The target is a PIN domain-containing protein from Cyanophyceae.

Target sequence: MQTLFADTFYWVALIHAKDQWHRQVRAFSTLIQDYSLITTDLVLVEYLNFFAKFDQPMKQGVVNFYRQIQTSPNLQIISVDSYLIQSGVELYANRLDKGYSLTDCISMIVMKQMGIYEILTHDKHFTQENFRILFQDSNFNNLT

Starting minibinder sequence: MSDDFREMLEVQLEILQEELKRHEEMRAEAVRAGGGQEGRIAELDAFIARVKQFIRELQAQLQ

Predicted starting complex, target first:
Amino acid sequence: MQTLFADTFYWVALIHAKDQWHRQVRAFSTLIQDYSLITTDLVLVEYLNFFAKFDQPMKQGVVNFYRQIQTSPNLQIISVDSYLIQSGVELYANRLDKGYSLTDCISMIVMKQMGIYEILTHDKHFTQENFRILFQDSNFNNLT
Amino acid sequence: MSDDFREMLEVQLEILQEELKRHEEMRAEAVRAGGGQEGRIAELDAFIARVKQFIRELQAQLQ
Repeated sequence: MQTLFADTFYWVALIHAKDQWHRQVRAFSTLIQDYSLITTDLVLVEYLNFFAKFDQPMKQGVVNFYRQIQTSPNLQIISVDSYLIQSGVELYANRLDKGYSLTDCISMIVMKQMGIYEILTHDKHFTQENFRILFQDSNFNNLT
Repeated sequence: MSDDFREMLEVQLEILQEELKRHEEMRAEAVRAGGGQEGRIAELDAFIARVKQFIRELQAQLQ
């Protein structure tokens, strides 16, 4: 069974039909239905916060999806403790020139600790730390 | 109900229906494997029941 890390990008694009990546992420999600997914509770905090200014029905749907994935046997949600935060801050401080968020740094630490090198994102920052991103900009446009 | 909210619910319903189909197939495989699978079948039945409940809730909202 293959294991992938799921970034905030993945969760938002998966359930928000107006996201520019929705169709690509939805299609990929059906291809990986047998995979194990890893994410962090901090990633899910960012997911919920993304929708903070949406209307009440949309925010309720967002919460419902959050509750659904808590029960999925194929998803493991890593609790971010003070040690992971400290390790993330150290990486953040050692890469001040890279523009990494703390959340990305913590995700990179978790991925390395668990031996996961593929991530459901389009964020090229991960490639700078030798992870493989599974969604790429613009190459599709060159085929037309 | 807004078009955006309806679309979000429809996406969530599609995802749950795919999960249901997949786990029902896993359950059928466990039944065919025979003895020693009773614990796995019970876990699958619990998850399938939860997914079916989520599906009913979403379908009620889409009415």

All structures and binding outcomes described here were predicted by computation, not measured.

## Variant 1: D4A and R50P

In the binder's first helix, Asp4 formed a salt bridge with target Lys18 and touched Met58. In its second, Arg50 lay against target Thr71. Swapping both was predicted to be severely damaging. No reliable bound arrangement emerged. Alanine cannot form the salt bridge and proline probably disrupted the second helix, but their effects could not be separated.

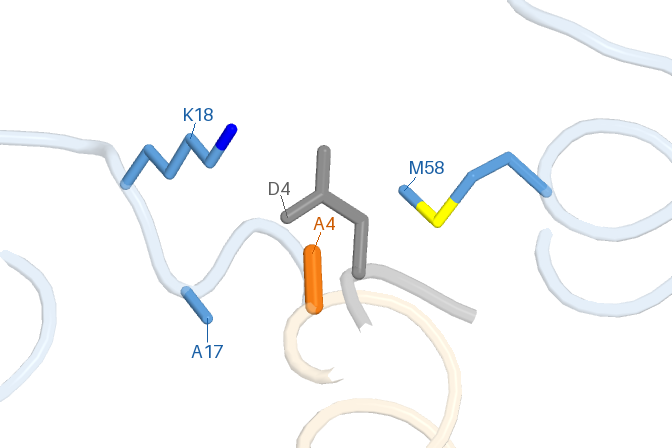
D4A beside target Ala17, Lys18 and Met58, with the old side chain in gray, the new one in orange and target residues in blue. These views use one predicted model apiece and draw its polar contacts as dashes; the description keeps to bonds found in a majority of the models.

## Variant 2: D4T and F54Y

This variant replaced binder Asp4, the partner of target Lys18, and binder Phe54, which rested on target Gln68. The pair was predicted to be damaging relative to the start. Thr4 hydrogen-bonded to Lys18 and still touched Met58, while Tyr54 stayed on Gln68. Trading a charge pair for a neutral hydrogen bond may explain the loss.

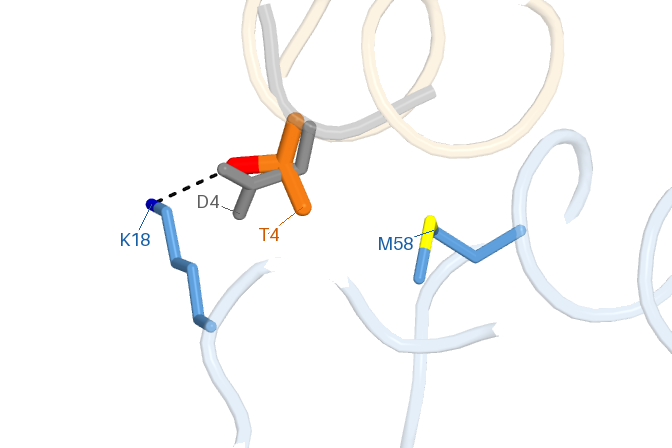
D4T with target Lys18 and Met58.

## Variant 3: F5L and E18R

Binder Phe5 sat against target Pro57 and Met58, and binder Glu18 formed a salt bridge with target Arg26. Together the swaps were predicted to be advantageous, and this variant became the current lead.

Leu5 kept both hydrophobic contacts, and Arg18 reached target Thr30. Binder Glu7 now paired with Arg26 and hydrogen-bonded to target His22, although binder Val11 left His22 and binder Arg22 lost its salt bridge to target Asp34. The rearranged polar network may have helped, but neither swap can take sole credit.

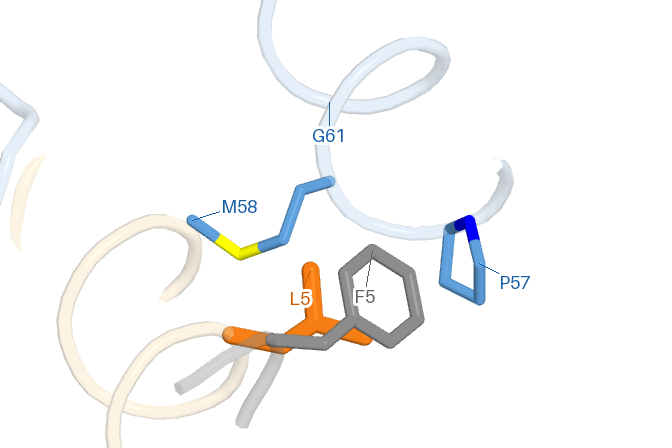
F5L with target Pro57, Met58 and Gly61.

## Variant 4: E7K and F54L

Binder Glu7 engaged target Ala17, His22 and Arg26, while binder Phe54 touched target Gln68. The prediction for replacing both was strongly damaging. Lys7 retained only Ala17, and Leu54 made no consistent target contact. A positive charge near Arg26 was probably unfavorable, and leucine seemed to lack the ring's reach.

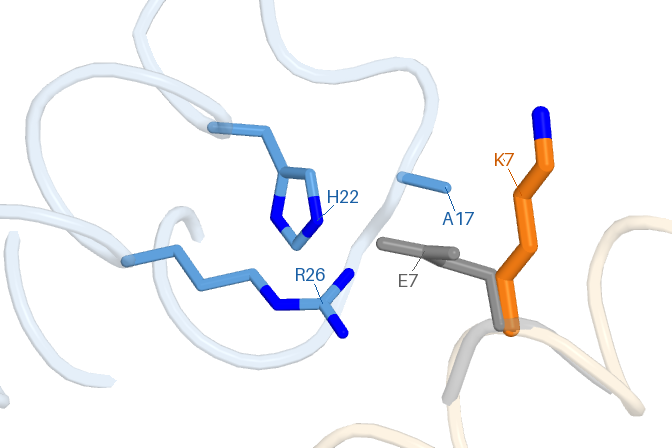
E7K with target Ala17, His22 and Arg26.

## Variant 5: F47K

Phe47, in the binder's second helix, leaned on target Pro73. Lysine here was predicted to be highly advantageous and joined F5L and E18R in the current lead.

Lys47 only grazed target Thr71. Elsewhere, binder Gln12 gained packing and a hydrogen bond with target Gln68, and binder Asp4 reached target Ala17. Removing the bulky ring may have let the helices settle better, since lysine's own contact hardly explains so large a gain.

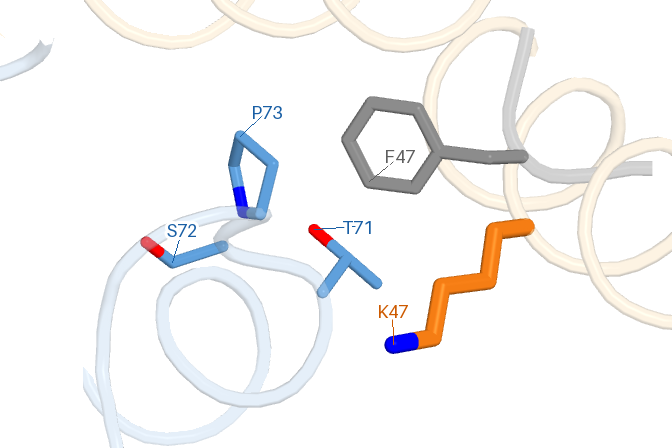
F47K with target Thr71, Ser72 and Pro73.

## Variant 6: H23L and F54D

In the current lead, binder His23 hydrogen-bonded to the backbone of target Thr71 and touched Pro73. Binder Phe54 covered target Arg67 and Gln68. This pair of swaps was predicted to be damaging. Neither new residue held a stable contact, and binder Gln12 let go of Gln68. Aspartate probably could not replace the ring's broad packing surface.

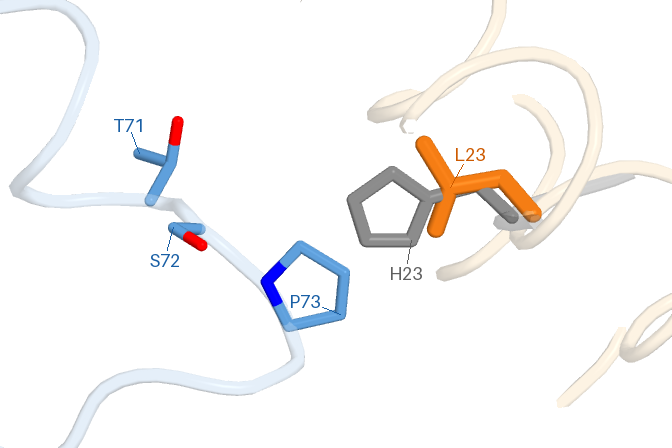
H23L with target Thr71, Ser72 and Pro73.

## Variant 7: L5F and F54L

Binder Leu5, on target Pro57 and Met58, returned to phenylalanine, while binder Phe54, on target Arg67 and Gln68, became leucine. The computed effect was severely damaging. Phe5 kept the same partners, but Leu54 merely brushed target Thr71, and binder Met8 lost target Val62. Losing the ring at 54 is a plausible cause, though extra bulk at 5 may have contributed.

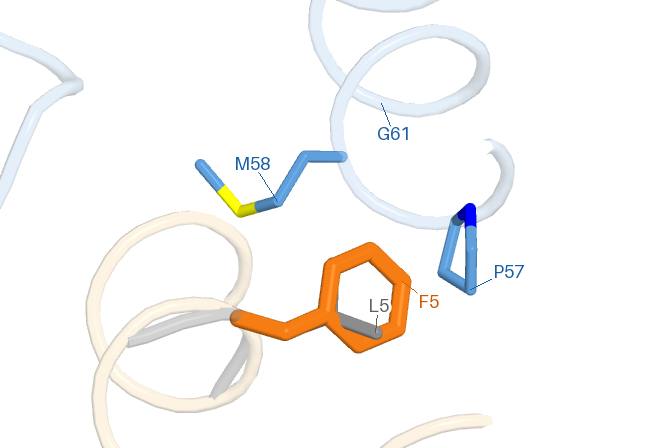
L5F with target Pro57, Met58 and Gly61.

## Variant 8: E14D and R50M

Binder Glu14 formed a salt bridge with target Arg26, and binder Arg50 lay along target Thr71. The swaps were predicted to be tolerated, with little net change, and were not kept. Asp14 preserved the bridge and Met50 the packing. This suggests that charge mattered more than length at 14, and that the contact at 50 needed no charge.

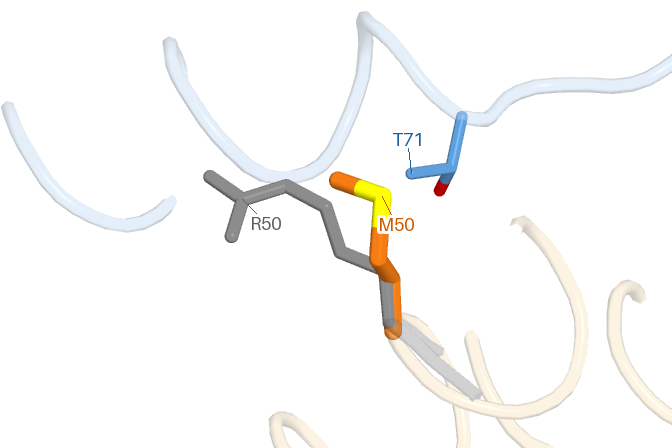
R50M with target Thr71.

## Variant 9: V11I and R18T

Binder Val11 nestled against target Leu14 and Arg26. Binder Arg18 touched target Thr30 and hydrogen-bonded through its own backbone to target Gln33. Changing both was predicted to be strongly damaging. Ile11 kept only Arg26, while Thr18 touched Gln33 without the hydrogen bond. Crowding at 11, shorter reach at 18, or both could be responsible.

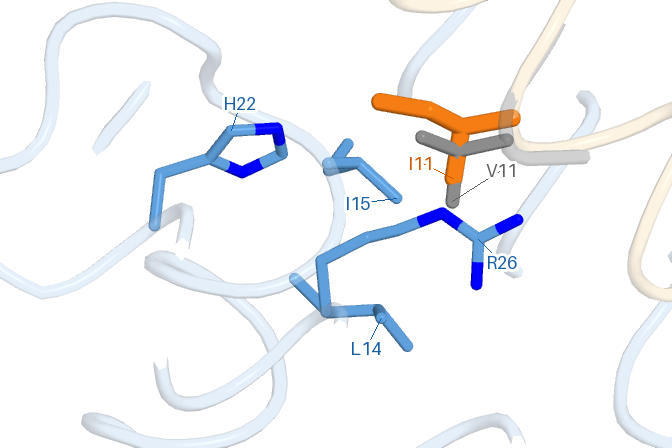
V11I with target Leu14, Ile15, His22 and Arg26.

## Variant 10: E7V and V11I

These swaps replaced binder Glu7, which engaged target Ala17, His22 and Arg26, and binder Val11, which touched target Leu14 and Arg26. They were damaging in the prediction. Ile11 kept both partners this time, but Val7 held only Ala17. The missing salt bridge and hydrogen bond at 7 offer the likeliest explanation.

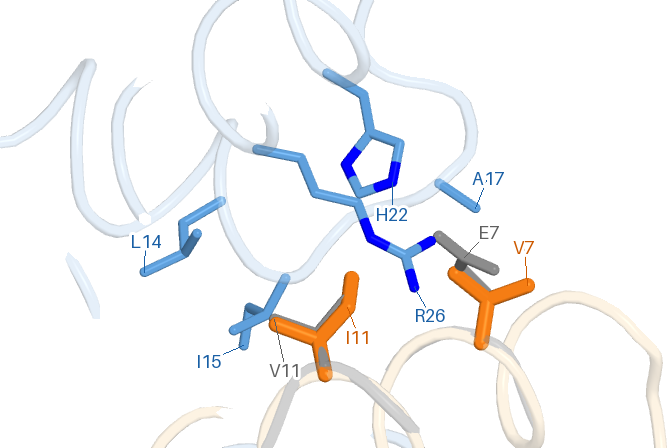
V11I and E7V with target Leu14, Ile15, Ala17, His22 and Arg26.

## Variant 11: L16V

Leu16, in the binder's first helix, rested on target Gln68. Shortening it to valine was predicted to be damaging. Val16 still reached Gln68, but binder Gln12 no longer did, and binder Glu19 moved its hydrogen bond from target Thr71 to Ser72. Valine branches close to the backbone and favors helices less than leucine does, either of which may have disturbed the fit.

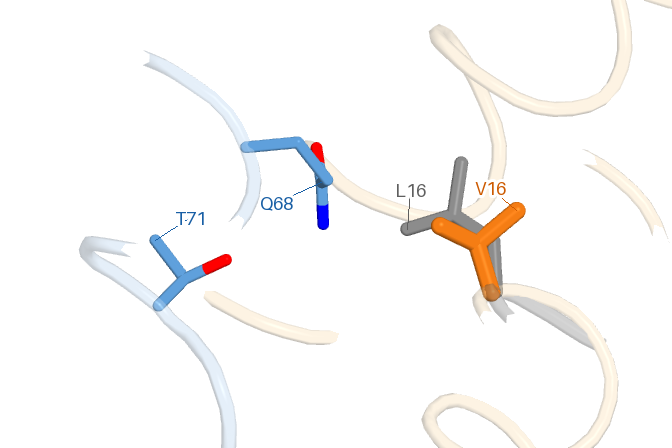
L16V with target Gln68 and Thr71.

## Variant 12: H23L and F54Y

Binder His23 contacted target Pro73 and the Thr71 backbone, and binder Phe54 spanned target Arg67 and Gln68. The combination was predicted to be tolerated, leaving the current lead in place. Leu23 kept Pro73, Tyr54 kept Gln68, and binder Met26 gained a contact with Pro73. The contrast with H23L and F54D suggests that an aromatic ring at 54 was valuable. Binder Gln12 again lost Gln68, so that loss did not always signal a poorer design.

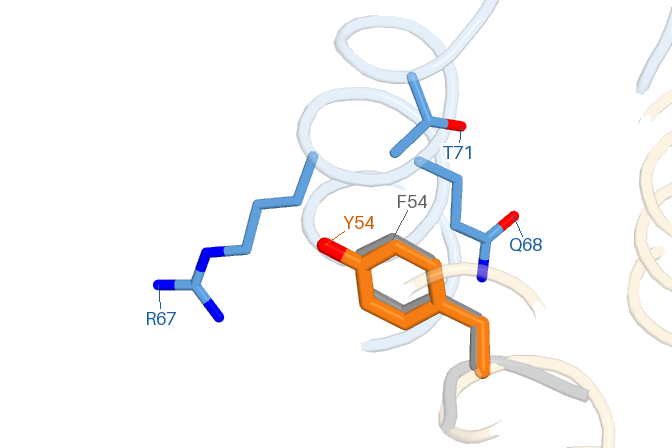
F54Y with target Arg67, Gln68 and Thr71.

## Variant 13: I15W

Binder Ile15 occupied a hydrophobic patch formed by target Leu14 and Phe65. Tryptophan was predicted to be damaging here. It kept both partners and added target Trp11, Ile32 and Ile69, yet binder Gln12 and Arg22 lost target Gln68 and Gln33, respectively. The large ring may have gained its contacts by pushing the rest of the helix out of position.

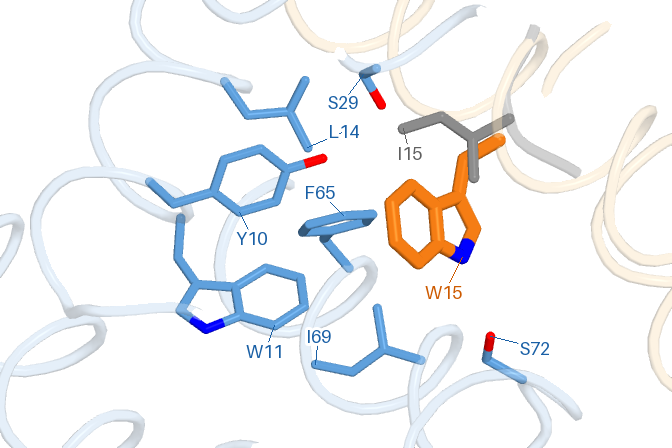
I15W with target Tyr10, Trp11, Leu14, Ser29, Phe65, Ile69 and Ser72.

## Variant 14: D4K

Binder Asp4 paired with target Lys18 and touched Ala17 and Met58. Reversing its charge had a damaging predicted effect. Lys4 still lay against Lys18 and Met58, but the salt bridge and the Ala17 contact were gone. Two neighboring lysines probably replaced attraction with repulsion.

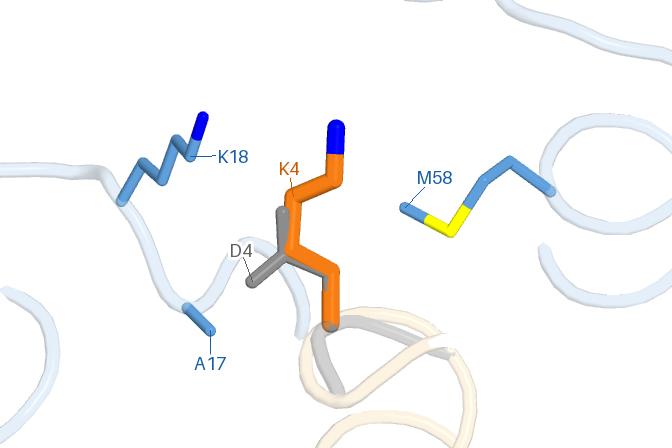
D4K with target Ala17, Lys18 and Met58.

## Variant 15: E7T and V11Y

Binder Glu7 made polar bonds to target His22 and Arg26, and one helical turn away, Val11 touched target Leu14 and Arg26. The double swap was predicted to be severely damaging. Tyr11 kept those contacts and added a hydrogen bond to target Ser29, but Thr7 reached only target Ala17. The new bond apparently could not offset the lost glutamate, and tyrosine's bulk may have carried its own cost.

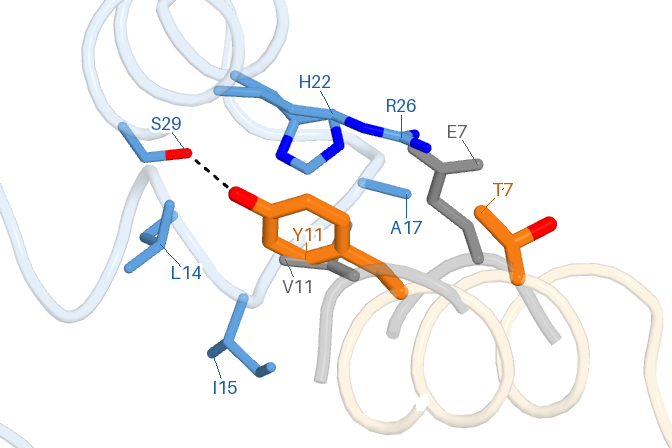
V11Y and E7T with target Leu14, Ile15, Ala17, His22, Arg26 and Ser29.

## Variant 16: R18S and H23A

Binder Arg18 contacted target Thr30 and Gln33, while binder His23 contacted target Thr71 and Pro73. Trimming both was predicted to be strongly damaging. Ser18 and Ala23 made only glancing contact with Gln33 and Pro73, respectively, and binder Arg22 lost Pro73. The short side chains probably left this end of the helix poorly supported.

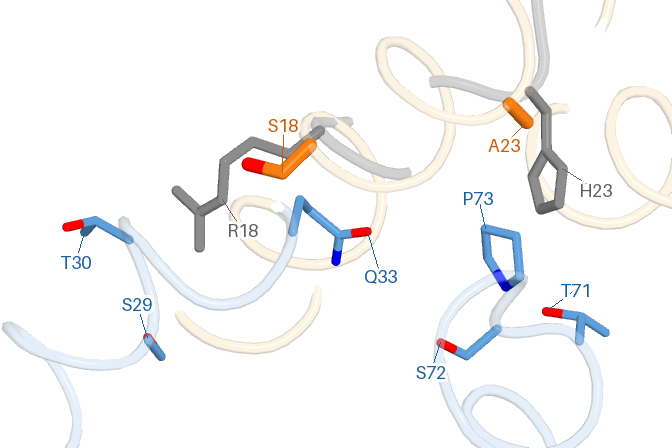
R18S and H23A with target Ser29, Thr30, Gln33, Thr71, Ser72 and Pro73.

## Variant 17: E7F

Here the only residue changed was binder Glu7, which touched target Ala17, hydrogen-bonded to His22 and paired with Arg26. The predicted outcome was severely damaging. Phe7 lay against all three but formed neither polar bond. This single swap gave the clearest sign that the site favored glutamate's charge and hydrogen bonding over packing alone.

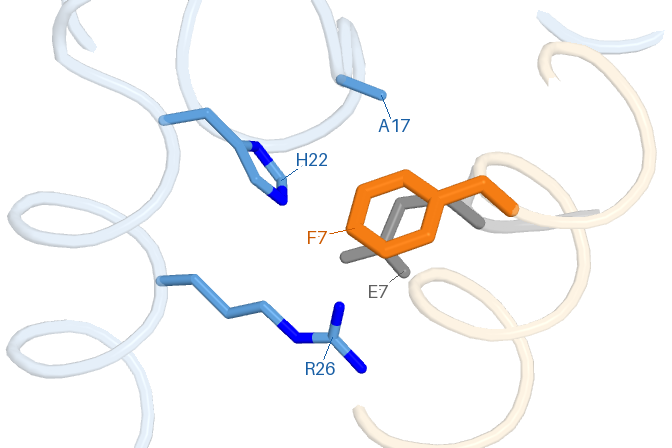
E7F with target Ala17, His22 and Arg26.

## Variant 18: E19F

Binder Glu19 hydrogen-bonded to target Thr71 and touched Ser72 and Pro73, where a target helix gives way to a loop. Phenylalanine was predicted to be advantageous and entered the current lead. The ring covered all three residues, although the hydrogen bond disappeared and binder Arg22 left target Gln33. Nonpolar packing against proline and threonine may have suited this surface better than a partly buried charge.

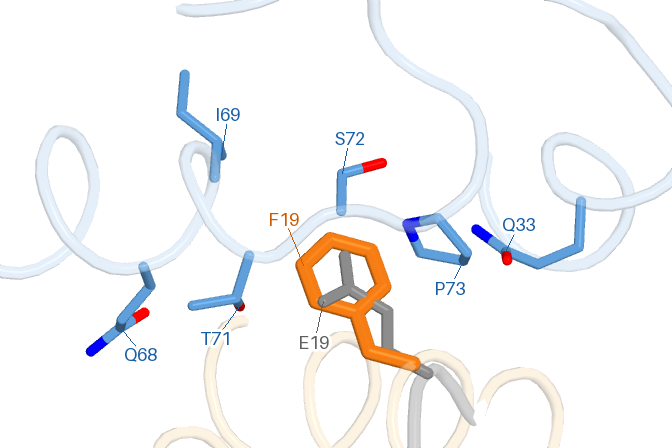
E19F with target Gln33, Gln68, Ile69, Thr71, Ser72 and Pro73.

## Variant 19: H23L

Binder His23 still hydrogen-bonded to the backbone of target Thr71 and touched Pro73. On its own, leucine was predicted to be tolerated, making no appreciable difference, and it was not carried forward. Leu23 kept the Pro73 contact, which suggests that the hydrogen bond was dispensable in this setting.

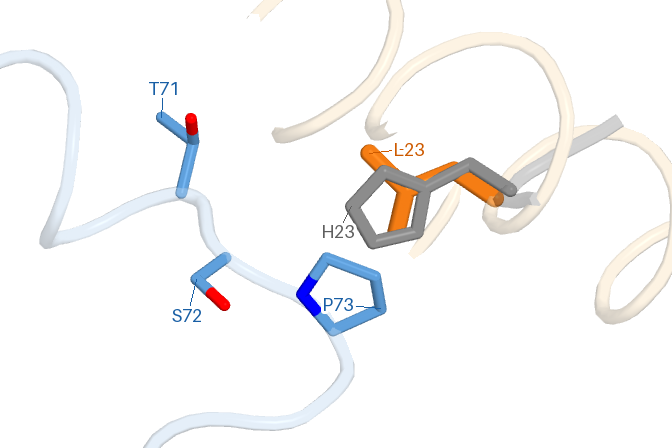
H23L with target Thr71, Ser72 and Pro73.

## What the predictions favor

The best design was variant 18, carrying F5L, E18R, E19F and F47K. Together these swaps were predicted to be highly advantageous over the start, and the interface was modelled with confidence.

Final sequence: MSDDLREMLEVQLEILQRFLKRHEEMRAEAVRAGGGQEGRIAELDAKIARVKQFIRELQAQLQ

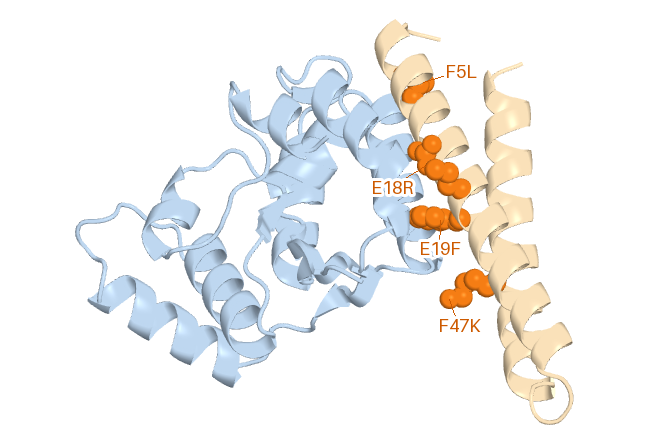
The final complex, with the target in pale blue, the binder in pale orange and side chains that differ from the start as orange spheres.

The binder's first helix carried most of the modelled interface. The predictions favored acids facing the target's positive charges: Asp4 for Lys18, and especially Glu7 for Arg26 and nearby His22. Either acid appeared to serve at binder position 14.

For hydrophobic packing, the predictions favored moderate size at binder Leu5, Val11, Ile15 and Leu16, although positions 5 and 11 were only changed alongside other swaps. Binder Met8 and Gln12 also lay in the interface, around target Gly61, but were never varied.

Around target Arg67 to Pro73, the predictions favored phenylalanine at binder position 19, an aromatic ring at 54, and lysine over phenylalanine at 47. Positions 23 and 50 accepted leucine and methionine, respectively. Arginine at 18 seemed useful for reaching target Thr30, on the evidence of paired swaps only.

The predictions argued against lysine at 4, replacing the glutamate at 7, tryptophan at 15 and valine at 16. Paired swaps also cautioned against shortening 18, removing the ring at 54 or placing proline in the second helix.